The target was an anti-sigma regulatory factor from Eubacteriales, with this sequence: MSGNFDEITINLPKKAEYLSFVRLTVSGLVSKIGFDIDTVEDIKVVVSEICSRIVSSDCDPNQYYDIKFKLYKDGFQAVFKVPHCLAQCLFEGDSGEFAKAIISSLTDEFSITCSDNCIITIGKNLGDSVNG

The starting design was an 80-residue helical minibinder: SLSIDELFDAVDRAIRKYRVDIERGSRILREMRERLPGSPVVRSLLEWLLERVKLFSDDPRDVRKFIEQFYILAEAILAQ

The predicted pose of the binder on its target:
């Protein structure tokens, strides 16, 4: 997915009580792109899994995290910029392997790219190029 | 913490509560109990699912999607 996009960033406390807000936000943003219901639920699950792992992690002293949403005519990305220490522990252990498998299964793009910080990107293409 | 039998029973209750392919779920749970009773990865998977059921209980669609992913993961484990 490429081209022009709208970008929306939210900043959230690392608390489980705000996971429902993330799900509502994703649902509202993604509905504008024309994904079917099953795909909207897939995206919600993936974002929820990443956020729940960030919220539960003790590897990072920050009390807040950002999610950047990129809304394309033909797709969606969610981008998580996390400290290197958080990225290293975020997908550890059996539960981390389950998370990676789910994300890879339900998205078209999943990458972790590290430099000073790590960037976790998930993306989903609309499929057919339908002018909406 | 819960015993392995208590974990299996709790997952069975979640599958039935959310009505996600109950026959498939029952078969998977039976096979894991019979073939992999001491598996640490099976224990981890059961615990992973129960945590998600708890965290996302206010959105049954999300819980159902997590149960579907549990089936896929469990079937992959059983295929080894």
């Amino acid at each position: 997915m490429s081209g022009n996009f709208d970008e929306i960033t939210i900043n959230l406390p690392k608390k489980a009580e705000y996971l429902s807000f993330v799900r509502l936000t994703v649902s509202g943003l993604v509905s504008k792109i024309g994904f079917d219901i099953d795909t909207v639920e897939d995206i919600k699950v993936v974002v929820s899994e990443i956020c729940s792992r960030i919220v539960s992690s003790d590897c990072d002293p920050n009390q807040y995290y950002d999610i950047k949403f990129k809304l394309y005519k033909d797709g969606f990305q969610a981008v998580f910029k996390v400290p290197h220490c958080l990225a290293q522990c975020l997908f550890e252990g059996d539960s981390g392997e389950f998370a990676k498998a789910i994300i890879s299964s339900l998205t078209d793009e999943f990458s972790i790219t590290c430099s000073d910080n790590c960037i976790i990107t998930i993306g989903k293409n609309l499929g057919d190029s339908v002018n909406g | 913490s819960l015993s392995i039998d208590e974990l299996f029973d709790a997952v069975d209750r979640a599958i039935r509560k959310y009505r996600v392919d109950i026959e498939r779920g029952s078969r998977i749970l039976r096979e894991m109990r019979e073939r992999l009773p001491g598996s640490p990865v099976v224990r981890s998977l059961l615990e992973w699912l129960l945590e998600r059921v708890k965290l996302f209980s206010d959105d049954p669609r999300d819980v159902r999607k997590f149960i579907e992913q549990f089936y896929i993961l469990a079937e992959a484990i059983l295929a080894q």

The site lay across helices of the target. At one end, target F98, I102 and L106 formed a hydrophobic patch, with the acidic D94 and E49 nearby. At the other, target R23, D38, E41, D42 and K44 made a surface of mixed charge beside the nonpolar L19 and V45. The binder met this site with helix 3 (V41, S44, L45, W48, R52 and F56), a loop (D58 and D59) and helix 4 (R61, D62, K65, F66, Q69 and L73).

All structures and binding outcomes here were computed, and none was measured. Each mutant carried one swap and was compared with the running best, initially the starting design.

Our model estimated that S44I greatly diminished binding. On helix 3, binder S44 had hydrogen-bonded to target D94 while lying against D94 and F98. The mutant could not be placed reliably on the target. Isoleucine is bulkier and lacks a hydroxyl, and either difference may have mattered.

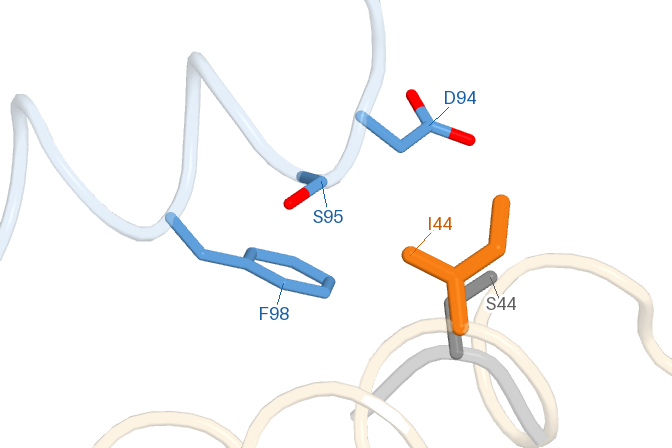
S44I beside target D94, S95 and F98, with the old side chain in gray, the new one in orange and target residues in blue. Dashes in these pictures mark polar contacts in a single prediction; the discussion ignores those that don't recur across predictions.

When S44F was introduced, the predicted complex was far weaker, and its arrangement was again uncertain. Phenylalanine might seem a natural partner for target F98, but its ring probably needed more room than serine had occupied, and it could not replace the hydrogen bond.

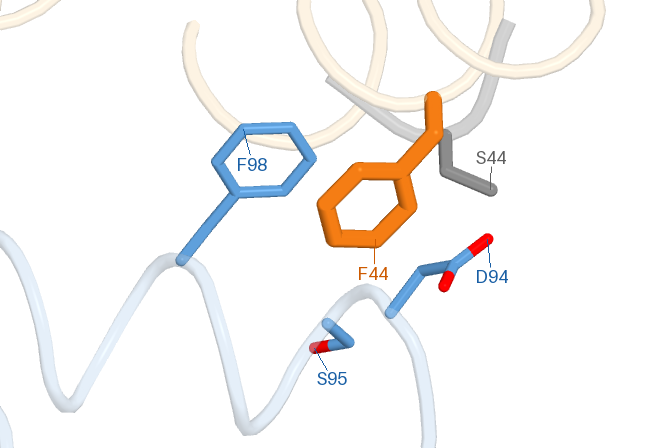
S44F with target D94, S95 and F98.

According to the structural model, E51F decreased binding. Binder E51, on helix 3, had no steady partner on the target, whereas phenylalanine reached target S56. Elsewhere, binder L55 met target L19, and binder K65 settled against target E41 but lost its salt bridge to target D38. The added packing apparently did not repay that loss or the removal of the glutamate.

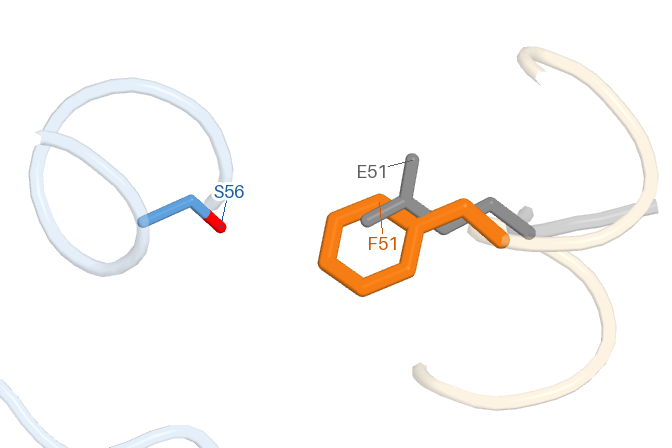
E51F with target S56.

Introduced into the running best, F56A produced a predicted gain in binding. The helix 3 phenylalanine had rested on target L19, R23 and S48, while alanine only grazed R23. Binder L55 now lay against target L19, although binder W48 lost contact with target S95 and binder K65 lost its bridge to target D38. The large ring may have crowded this part of the site, so that trimming it let the helix sit better. F56A was carried forward.

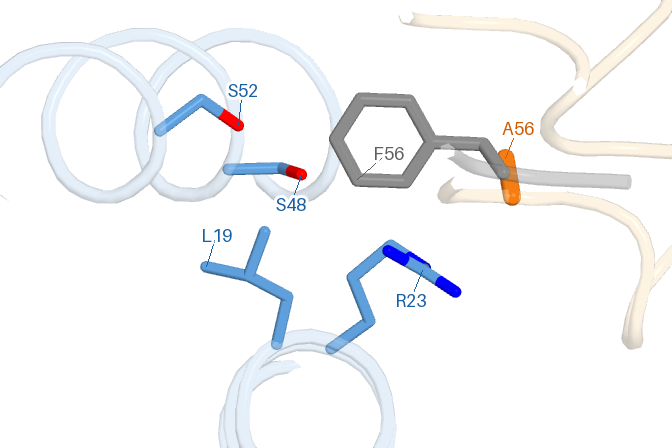
F56A among target L19, R23, S48 and S52.

Our model estimated that L45M sharply diminished binding. Both side chains touched target F98 from helix 3, but in the mutant binder S44 lost its hydrogen bond to target D94, and binder W48 no longer packed against target E49. The longer methionine seemed to keep its own contact while disturbing its neighbours.

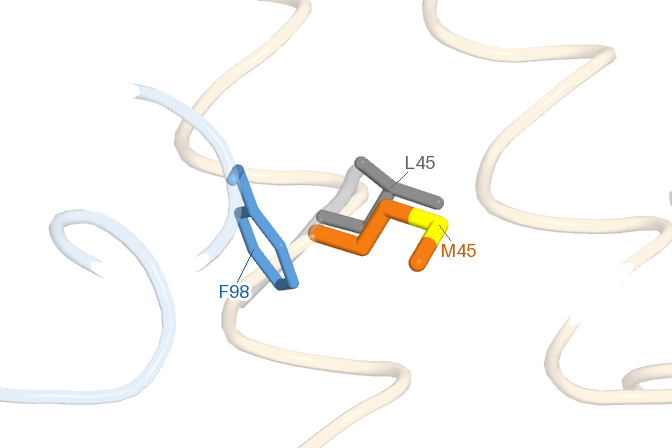
L45M beside target F98.

With R52S, the modelled complex was much weaker. Binder R52, on helix 3, had formed a salt bridge with target E49, despite the like charge of target R53 nearby. No dependable pose emerged for the mutant. Serine was probably too short to reach E49, and it had no charge to attract it.

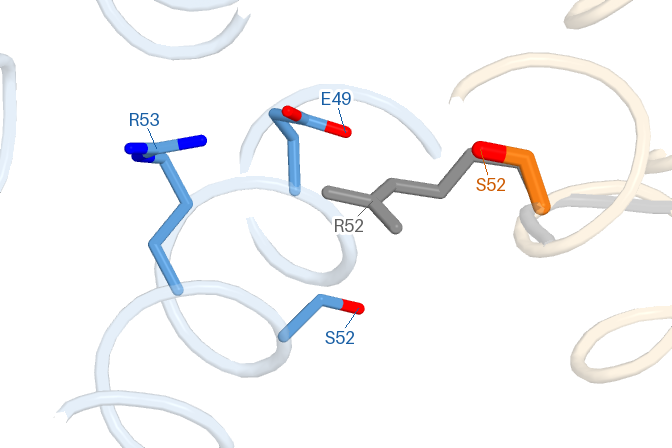
R52S laid onto the earlier design's pose, with target E49, S52 and R53.

According to the structural model, Q69S decreased binding. Glutamine and serine both contacted target I102 from helix 4, so the contacts did not explain the loss. The shorter side chain may simply have covered less of the hydrophobic patch.

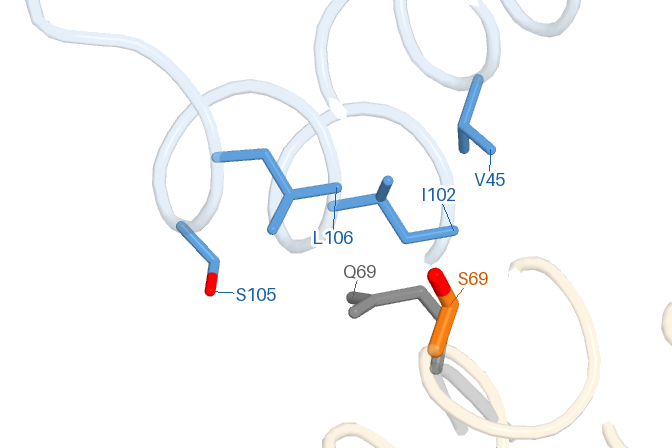
Q69S near target V45, I102, S105 and L106.

In the running best, R61L produced essentially no change in predicted binding. The helix 4 arginine had both leaned on target E41 and formed a salt bridge with it, and leucine kept only the packing. Binder D62 also lost its bridge to target K44, while binder R52 gained packing against target E49. The lost charge pairs appeared dispensable or compensated, and the swap was not kept.

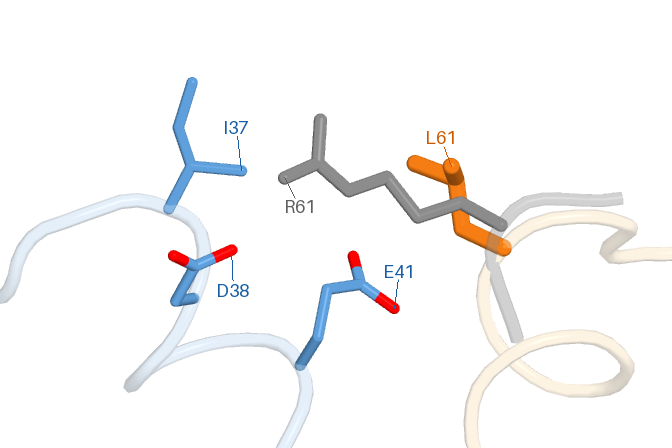
R61L with target I37, D38 and E41.

Our model estimated that S44K diminished binding. Lysine still lay against target D94 and F98, but serine's hydrogen bond to D94 disappeared and no salt bridge replaced it. An opposite charge nearby was apparently no substitute for a small, well-placed hydroxyl.

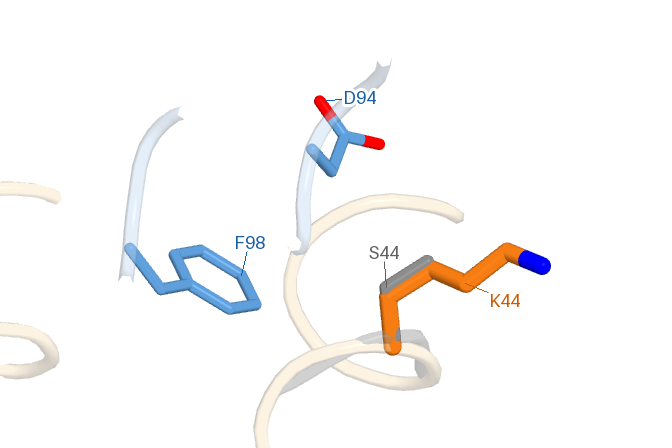
S44K beside target D94 and F98.

When W48H was introduced, the predicted complex was far weaker. From helix 3, tryptophan had hydrogen-bonded to target E49 and pressed against E49, F98 and I102. Histidine hydrogen-bonded to target E49 and S95 and touched F98 and A99, but gave up I102. Among other shifts, binder S44 lost its bond to target D94, and binder D59 approached the like-charged target E41. Extra polar bonding seemingly could not replace tryptophan's broad hydrophobic face.

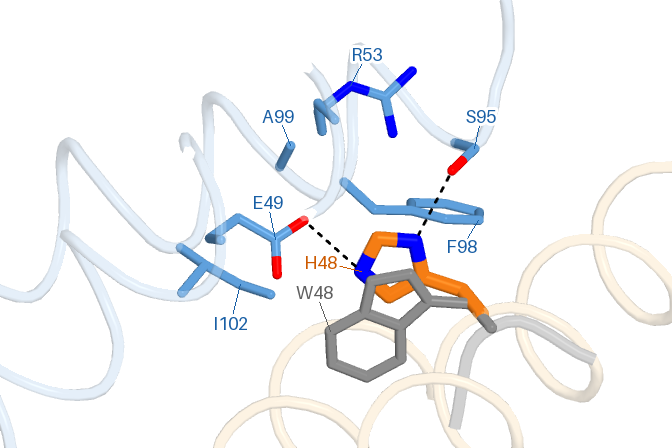
W48H among target E49, R53, S95, F98, A99 and I102.

According to the structural model, I28V left binding about the same. This position lay on binder helix 2, and neither side chain made steady contact with the target. Removing a methyl group away from the interface seemed to matter little, and isoleucine stayed.

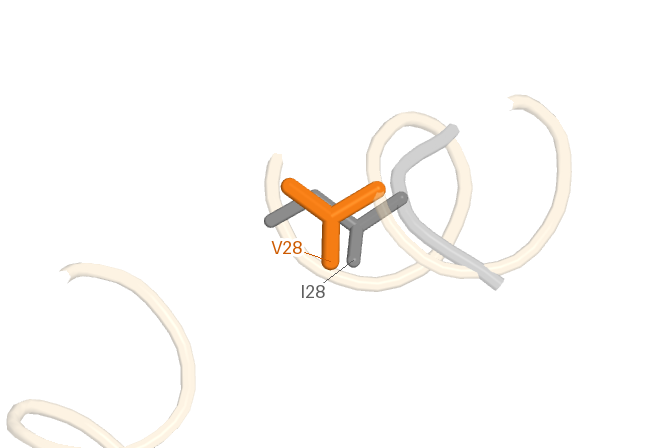
I28V, with no target residue close enough to be drawn.

Introduced into the running best, V41R produced no appreciable change in predicted binding. Arginine preserved valine's contacts from helix 3 to target D94 and F98 and added a salt bridge to D94. The cost of ordering a long side chain and stripping water from the charges may have offset that bridge. The swap was not kept.

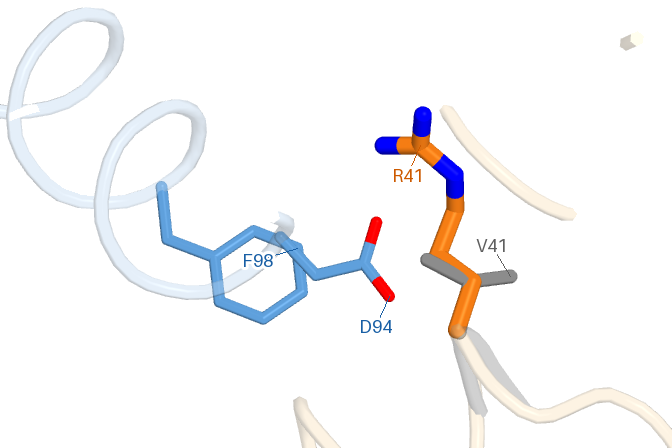
V41R with target D94 and F98.

Our model estimated that S44M greatly diminished binding. Serine's hydroxyl, the partner of target D94, was gone, and the mutant found no trustworthy placement. Methionine is flexible and unbranched, which suggested that the earlier losses here were not just a matter of rigid or branched shapes.

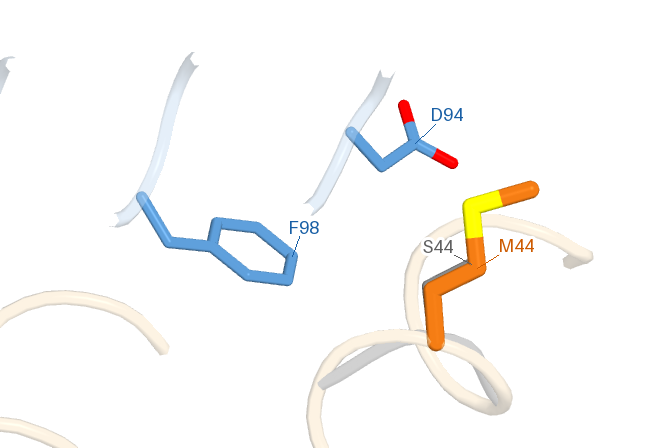
S44M laid onto the earlier design's pose, beside target D94 and F98.

With L73Y, the computed complex was much weaker. On helix 4, leucine had nestled against target F98 and I102. Tyrosine kept F98 but touched target A101 instead of I102, while binder R52 gained packing on target E49. As with W48H, losing I102 accompanied a large drop, suggesting that a close fit to this residue mattered.

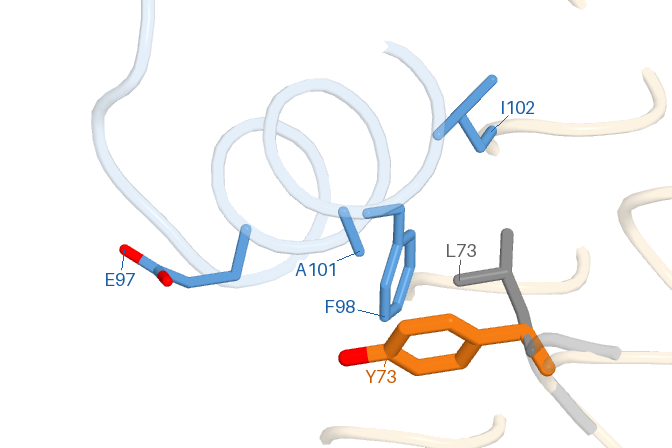
L73Y near target E97, F98, A101 and I102.

According to the structural model, R52N decreased binding. Asparagine replaced the salt bridge to target E49 with a hydrogen bond and removed the like-charge encounter with target R53. Retaining a link to E49 may explain why it fared better than serine, though it still fell short of arginine.

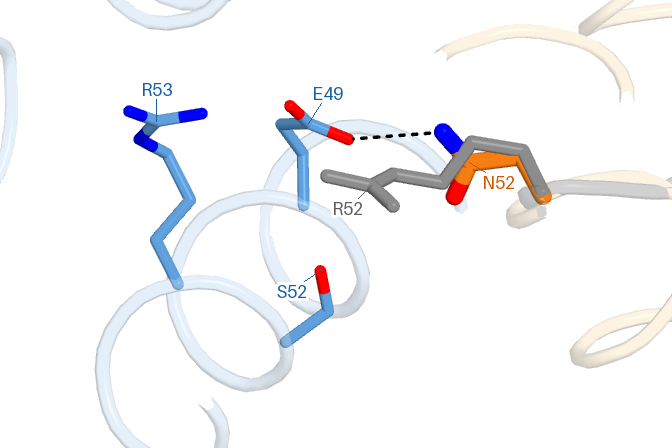
R52N with target E49, S52 and R53.

Placed in the running best, S44H produced a large predicted loss in binding. No reliable pose showed whether histidine could take over serine's contacts with target D94 and F98. Since histidine can form hydrogen bonds, polarity alone appeared insufficient, and size and geometry probably counted too.

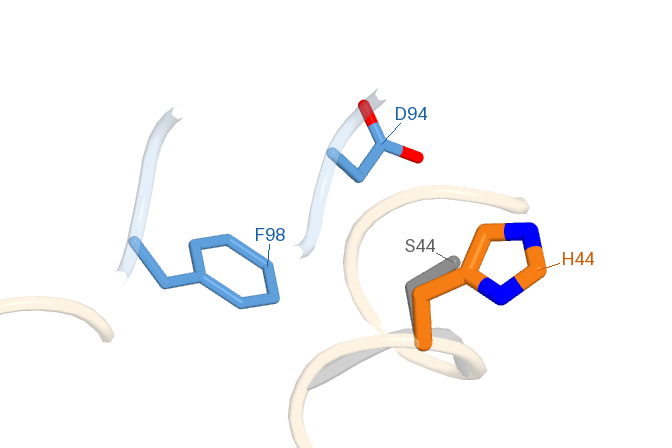
S44H laid onto the earlier design's pose, with target D94 and F98.

Our model estimated that D62V boosted binding. The helix 4 aspartate had formed salt bridges with target R23 and K44, and valine packed against both residues instead. Binder D59 gained a bridge to target R23, though it also neared the like-charged target E41, and binder R52 gained packing on target E49. Arginine and lysine have long hydrocarbon stems, so valine may have suited those stems while the loop's aspartates served the charged tips. D62V was carried forward alongside F56A.

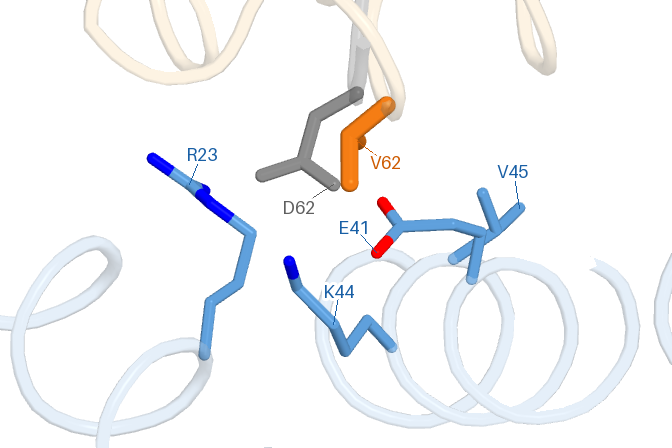
D62V among target R23, E41, K44 and V45.

When F66Y was introduced, the predicted complex was about as tight as before. The helix 4 ring stayed against target V45, its new hydroxyl bonded to target E49, and binder V62 also reached V45. The hydrogen bond may only have replaced bonds to water, and the swap was not kept.

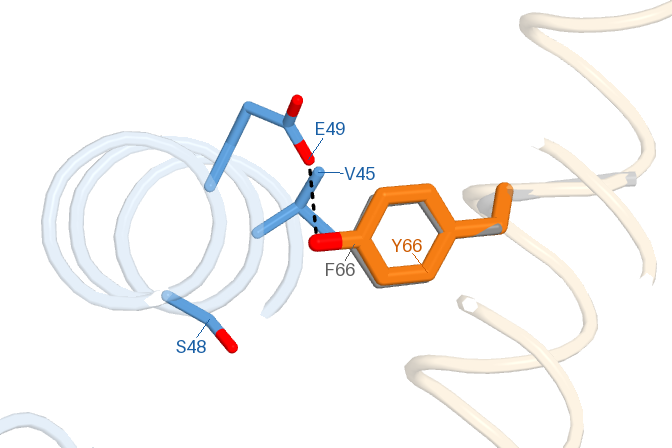
F66Y with target V45, S48 and E49.

According to the structural model, F66N left binding essentially unaffected. Asparagine only brushed target V45, where phenylalanine had packed, and binder R52 lost its packing on target E49. Binder V62 gained contact with target V45, perhaps compensating. An aromatic ring seemed optional here, and the running best stayed unchanged.

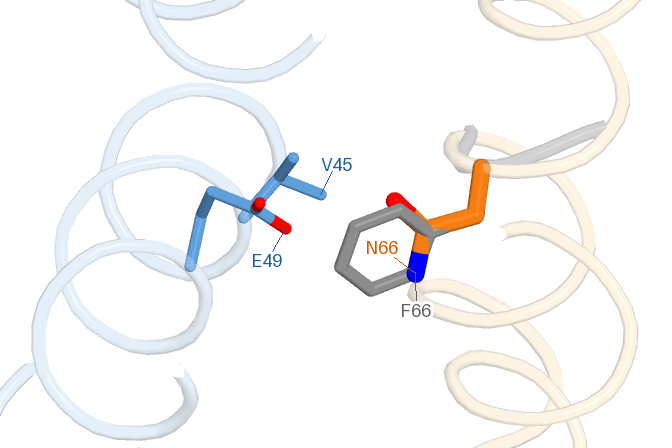
F66N beside target V45 and E49.

The best design in the series carried F56A and D62V. It was predicted to bind far better than the start, with a confidently modelled interface. Its sequence was: SLSIDELFDAVDRAIRKYRVDIERGSRILREMRERLPGSPVVRSLLEWLLERVKLASDDPRVVRKFIEQFYILAEAILAQ

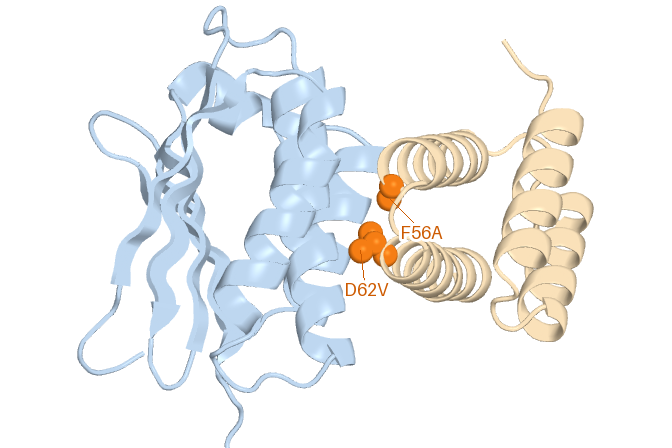
The whole final complex, with the target in pale blue, the binder in pale orange and the side chains changed by F56A and D62V as orange spheres.

The predictions favored a binder that closely covered target F98 and I102, using leucine at binder position 45, tryptophan at 48 and leucine at 73, with glutamine preferred over serine at 69. Beside that patch, they favored a small serine at binder position 44 to hydrogen-bond with target D94, and an arginine at 52 to pair with target E49. At the charged end, they preferred compact nonpolar residues, alanine at binder position 56 and valine at 62, in a design where binder D58, D59 and K65 supplied salt bridges. Binder positions 28, 41, 61 and 66 tolerated the swaps tried.

The changes to avoid, by these predictions, were larger side chains at binder position 44, methionine at 45, histidine at 48, phenylalanine at 51, short neutral residues at 52 and tyrosine at 73. Preserving the fit around target F98 and I102 appeared to count for more than adding another hydrogen bond or salt bridge.